A minibinder for a tail fiber assembly protein

The surface covered by this binder was a largely helical patch on a tail fiber assembly protein from the Enterobacter cloacae complex. Its helices and adjoining loops presented aliphatic and aromatic side chains, interspersed with polar and charged groups.

The target sequence was: MKIKDIYYPYEPVEKKLIEDANFIKENTGMDVIFLRTEDGRLWHEMQFNYSTDKLKLVCDADGVIIMFSTDATLLNPVNCAVVEIDVADVPKGLDTSQEWVYREGVIERREYTKEEYIQKARDELIYKLSEIAAVITPLQDAVDLGISTEYEENKLNELKRYRVMLNRVEISEAPIIDWPESPL

The starting binder, 64 residues long, was: MRRRLRRKIRKALKKYAEDRGDDDEEAELLFILLMQSVINRSDEEQKEIIRAVLKGLGIDFDFD

Predicted starting complex, target first:
Amino acid sequence: MKIKDIYYPYEPVEKKLIEDANFIKENTGMDVIFLRTEDGRLWHEMQFNYSTDKLKLVCDADGVIIMFSTDATLLNPVNCAVVEIDVADVPKGLDTSQEWVYREGVIERREYTKEEYIQKARDELIYKLSEIAAVITPLQDAVDLGISTEYEENKLNELKRYRVMLNRVEISEAPIIDWPESPL
Amino acid sequence: MRRRLRRKIRKALKKYAEDRGDDDEEAELLFILLMQSVINRSDEEQKEIIRAVLKGLGIDFDFD
């Protein structure tokens, strides 16, 4: 089921809105983004119509939770819907990692296929290998030139062992991967 | 942005509008648009931007 009541950017015709946007642009260089739903509800009005004791969720079209607050005025739902949920129904550990989905009144962990988990693991592996390559190269240069310190040699060996362990990670075992501990 | 600072800014804009004979809705609208425009920026960037807007209105605002 698709998320309904999404707020979209629009161009207002009201003189006061245009004047305020121009004033802000003139003094800050920033463009103001005006938001409305398909049926014409305006975010600058609607943000005050929510219950103060409920959590407001900002969800994209796929239901992925982007932001949340008990204070709707702290939210900026560009291309997103805003929905309310009782605080009692909020799962422990809800965060803005985009690993959480709102679906039919319920907050759930985002479900991935096996292939999607493998790709996420592959991307993480590539990132970790790239991260240490920048550190290994100058240490290896110092060793190769015969000007390395004992600290640099020990660090280089630590990083090389870590790199060997990374290259042995079985990404096909995603999402359950035993990542080696980073020496960084 | 901290909630107390938001209230101070809102009050300053409300006073500005009152002094000009504008109603509370016009001040509230400007406040809403300004807060929305800075919401994704760092605290320091928010203060810098808000200071520029308030200065443009002739408001000497103390962020401390």

Every structure and change in binding described here was computed, and none was measured.

The binder's second helix supplied most of the initial interface, with L29, L30, I32 and L33 lying across target L17, D20, I24, V32, F34, H44 and F48. Its first helix reached target T73 and L74, and its third covered target F23, T28 and M30. Each mutant was made from the template, meaning the best design so far, and all replacements were in the binder.

1. The model suggested that I32N/L33M left affinity far lower than before. In the template's second helix, I32 rested against target H44 and F48, and L33 against target D20, V32 and F34. The mutant could not be placed reliably on the target. Asparagine is polar and a poor helix former, so it may have suited that aromatic surface badly, but this pair alone could not separate the two effects.

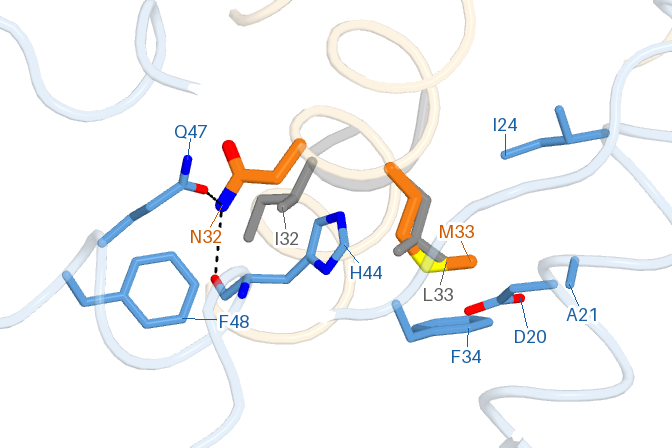
I32N/L33M is shown with old side chains in gray, new ones in orange, and target residues including D20, F34, H44 and F48 in blue. Each close-up shows one of several predicted models, with close polar atoms joined by dashes; the text counts only contacts that most of the models share.

2. Next came Q36Y/I49H, for which predicted affinity was sharply lowered. Binder Q36 had formed a hydrogen bond to the backbone of target I33, while I49, in the third helix, lay against target T28 and M30. No dependable arrangement emerged for the mutant. Tyrosine might have failed to reproduce the amide's bond, or histidine might have been too polar for its site.

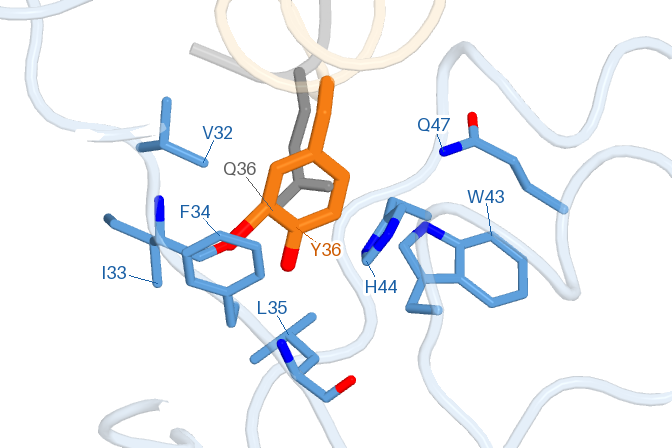
Q36Y is shown near target I33, F34, W43 and H44.

3. The R6M/R10K mutant was expected to be much less able to bind. In the first helix, R6 had hydrogen-bonded to target T73 and leaned on target L74, whereas R10 had no consistent partner. Methionine cannot donate that bond, making R6M the likelier cause, although the replacements were not separated and the mutant's position was uncertain.

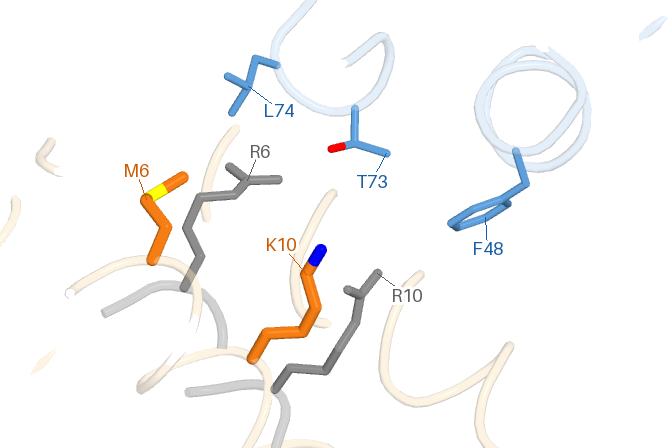
R6M/R10K is shown with target F48, T73 and L74.

4. The model suggested that E28Q left affinity about where it was. Glutamate at this second-helix position only grazed target F48, and neutral glutamine settled against it. Binder L29 and F31 gained contacts too, but binder L30 lost target I24, and binder E26 approached the like charge of target D20. Gains and costs may have cancelled, and the template stayed unchanged.

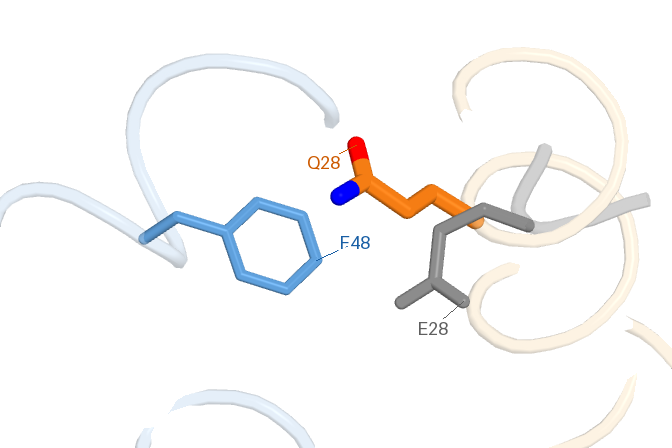
E28Q is shown beside target F48.

5. Next came S37Q/G56A, for which predicted affinity was raised. Binder S37 had touched only target M30, while the longer glutamine also reached target I24. In the third helix, alanine's methyl group met target F23 and N27, which glycine had scarcely reached. Binder E28, L29 and F31 gained contacts, while L30 and I49 lost some. Better filling at either site, or alanine's preference for helices, could have helped. This mutant became the template.

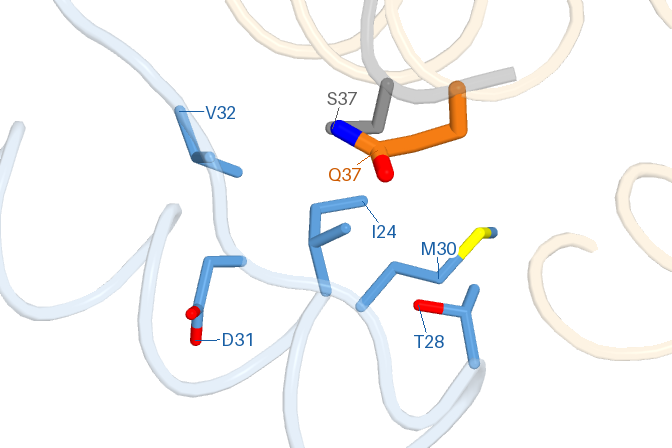
S37Q is shown with target I24, T28, M30 and V32.

6. The L29W/V53A mutant was expected to be less able to bind. Binder L29 had touched target L17, D20 and H44; tryptophan spread farther, to target K16, F34 and F48, and hydrogen-bonded to that aspartate. However, shortening binder V53 gave up target F23 and I24, and binder Q36 exchanged its bond to the target I33 backbone for one to target W43. Those changes may have outweighed the larger ring's added contact.

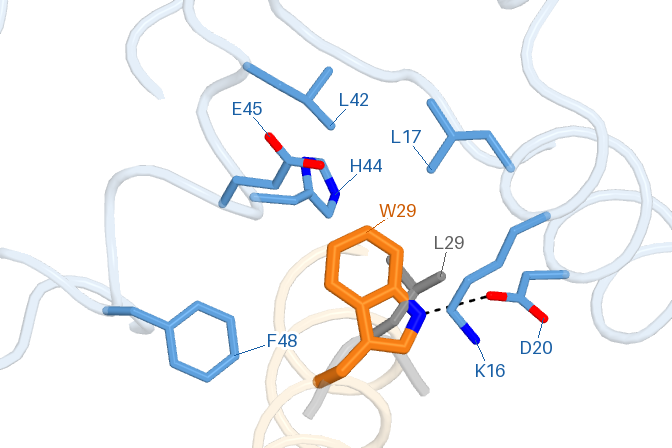
L29W is shown among target K16, L17, D20, H44 and F48.

7. The model suggested that L33M left affinity higher than before. Leucine in this template touched target D20 and F34; methionine kept both and added target I24 and V32. Its longer, flexible chain probably fitted this mostly nonpolar site better. Nearby, binder Q36 and Q37 gained hydrogen bonds to target N76 and T28, respectively. L33M joined the template, and its result pointed to I32N as the problem in the first mutant, although the backgrounds differed.

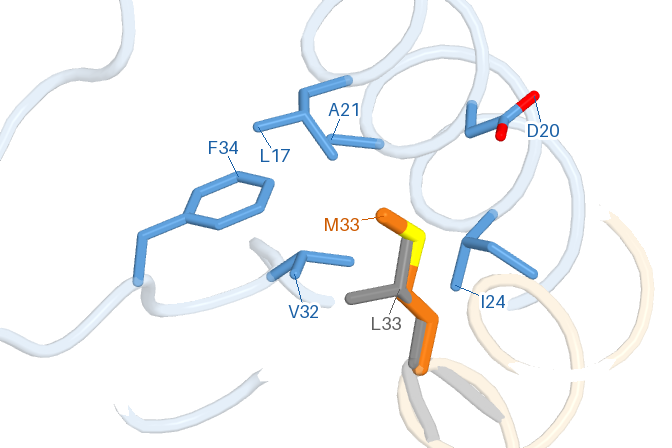
L33M is shown among target D20, I24, V32 and F34.

8. With E28D/Q37M, predicted affinity was raised relative to the template. The shorter aspartate still met target F48, which binder R10 now reached as well. Methionine at binder position 37 retained target I24 and M30 and added target V32, but gave up the hydrogen bond to target T28. A nonpolar chain plausibly suited these greasy neighbors better than an amide, though neither replacement was tested alone. Both were carried forward.

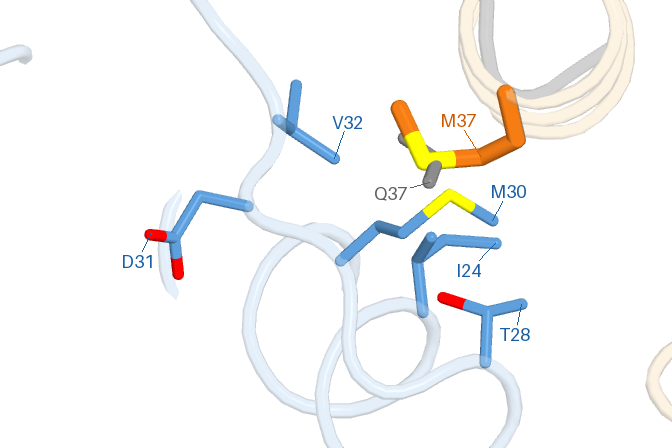
Q37M is shown with target I24, T28, M30 and V32.

9. The D23Y mutant was expected to be about as able to bind as the template. This position lay in a binder loop, where neither aspartate nor tyrosine made lasting contact with the target. An aromatic ring apparently offered little without a surface to rest on, and it was not kept.

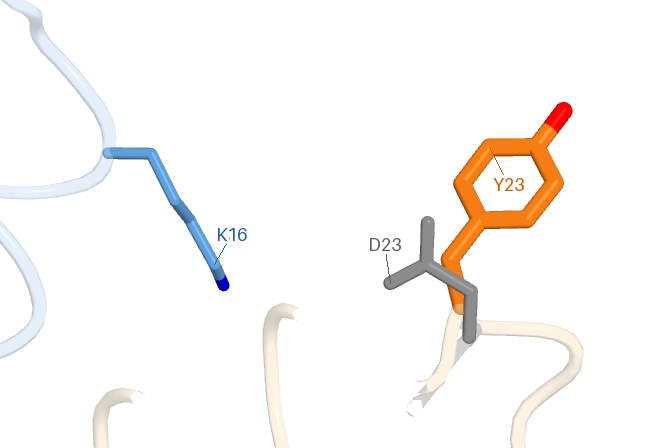
D23Y is shown with target K16.

10. The model suggested that I32L/Q36R left affinity far lower than before. Binder I32 had fitted against target H44, Q47 and F48, while binder Q36 bonded to both the target I33 backbone and target N76. The mutant yielded no trustworthy complex. Arginine's length and charge may have disrupted that polar link, or leucine's different branching may have spoiled the neighboring fit.

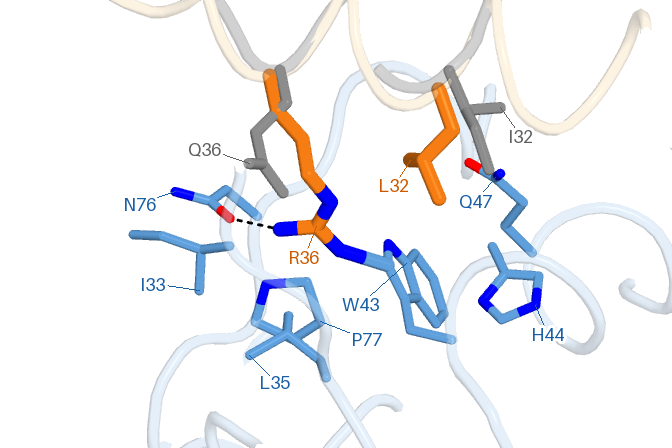
I32L/Q36R is shown near target I33, H44, Q47 and N76.

11. Next came M33Q/I39V, for which predicted affinity was greatly lowered. Binder M33 had nestled among target D20, I24, V32 and F34, and I39, in a binder loop, lay against target L74 and L75. The mutant's placement was unresolved. Putting an amide in a mostly nonpolar site and shortening a hydrophobic side chain were both plausible costs.

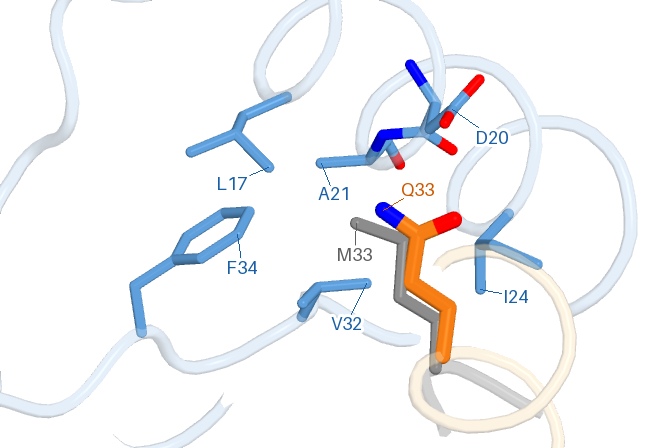
M33Q is shown laid onto the template's pose, near target D20, I24, V32 and F34.

12. The V53W mutant was expected to be far less able to bind. Valine in the third helix touched target I24; tryptophan retained it and added target T28. Elsewhere, binder M35 reached target T73, while binder Q36 lost its contact and hydrogen bond with target N76. The bulky ring may have shifted how the binder sat, but the contacts did not fully explain so large a drop.

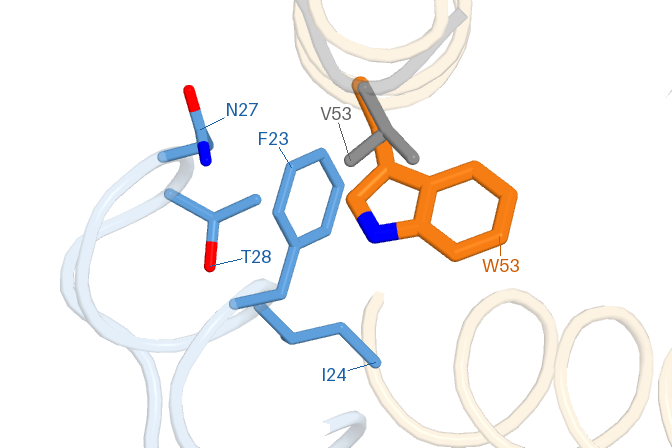
V53W is shown beside target F23, I24, N27 and T28.

13. The model suggested that E26M/D28G left affinity lower than before. Methionine removed a negative charge near target D20 and touched target I24. Glycine lost the aspartate's contact with target F48, merely brushed target Q47, and may have loosened the second helix. The whole binder also sat differently, so any benefit from relieving charge repulsion could not be judged.

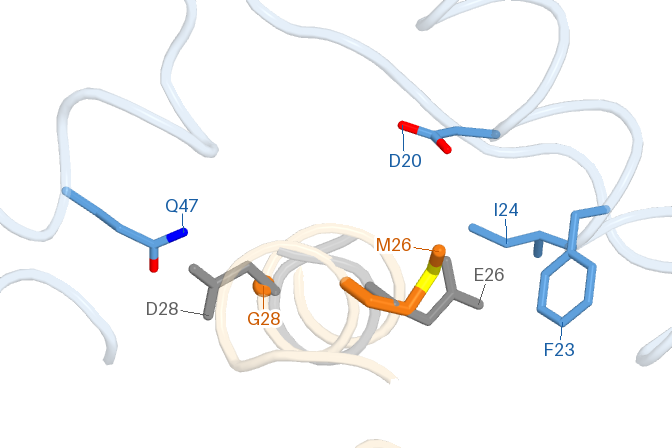
E26M/D28G is shown with the old binder laid onto the new pose, near target D20, F23, I24 and Q47.

14. With D28L/A56F, predicted affinity was steeply lowered. Binder D28 had rested against target F48, and binder A56 against target F23. Although both replacements offered more hydrophobic surface to an aromatic neighbor, no convincing binding arrangement resulted. Phenylalanine may have been too large for the space alanine occupied, though leucine could also have contributed.

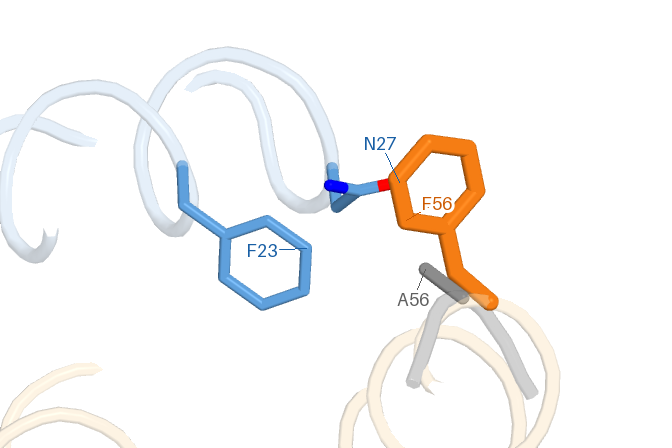
A56F is shown laid onto the template's pose, beside target F23 and N27.

15. The F31L/M37A mutant was expected to be much less able to bind. Binder F31 had touched target T73, which leucine no longer held. Alanine at binder position 37 kept target M30 and met target T28, but lost target I24 and V32. Binder Q36 also let go of target N76. Shrinking these second-helix side chains probably left the interface underfilled, with each one's share unknown.

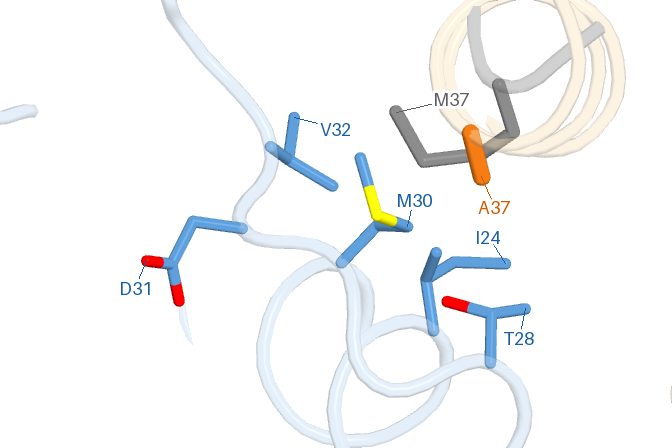
M37A is shown with target I24, T28, M30 and V32.

16. The model suggested that R6F/M35L left affinity far lower than before. In this template, R6 formed a salt bridge with target D71 and leaned on target L74, while binder M35 only skimmed target T73. The mutant had no reliable placement. Losing the arginine was the likelier cause, consistent with R6M/R10K, although position 6 was never changed alone.

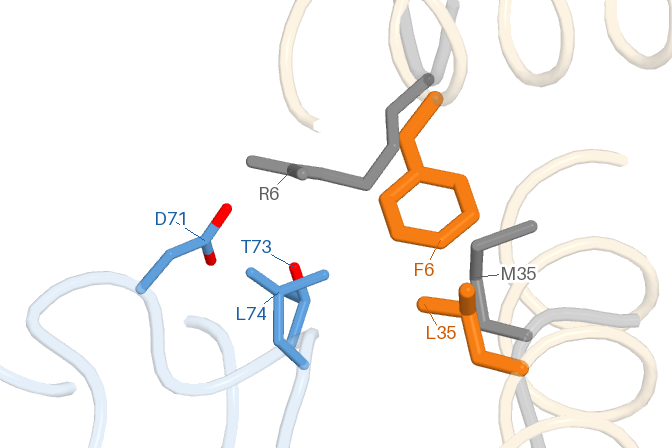
R6F/M35L is shown near target D71, T73 and L74.

The best design was the eighth mutant, which differed from the start by E28D/L33M/S37M/G56A and had a confidently modelled interface. It was predicted to bind far better than the starting binder.

Its sequence was: MRRRLRRKIRKALKKYAEDRGDDDEEADLLFIMLMQMVINRSDEEQKEIIRAVLKALGIDFDFD

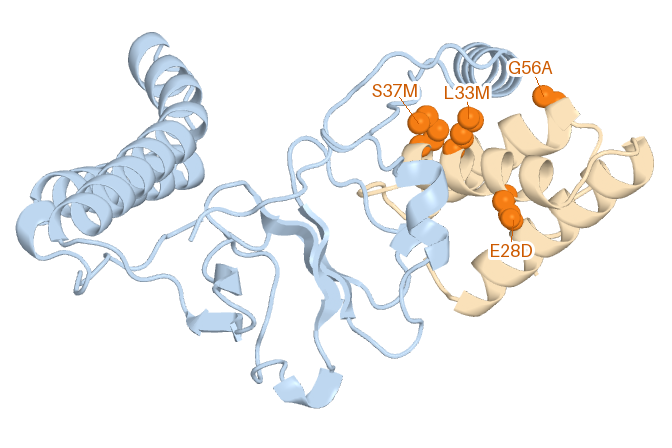
The final complex is shown with the target in pale blue, the binder in pale orange, and side chains that differ from the start as orange spheres.

What the predictions favored was a second helix that filled the target's nonpolar patch with long, flexible side chains. Methionines at binder positions 33 and 37 together covered target I24, M30, V32 and F34, with the cleanest evidence at position 33. Around them, the favored design retained binder I32 against target H44 and F48, binder F31 beside target T73, and binder I39 against target L74 and L75. It also kept two polar anchors: glutamine at binder position 36 for the target I33 backbone and N76, and arginine at binder position 6 for target D71. Support for these retained residues came only from paired replacements.

Along the third helix, the predictions favored modest hydrophobic side chains, with valine at 53 and alanine at 56 facing target I24 and F23. They argued against large aromatic rings there, polar amides at binder positions 32 and 33, and the loss of either anchor, although only V53W was isolated among those changes. Extra contact from a bulky side chain appeared to be a poor trade when binder Q36 lost its established hydrogen bonds.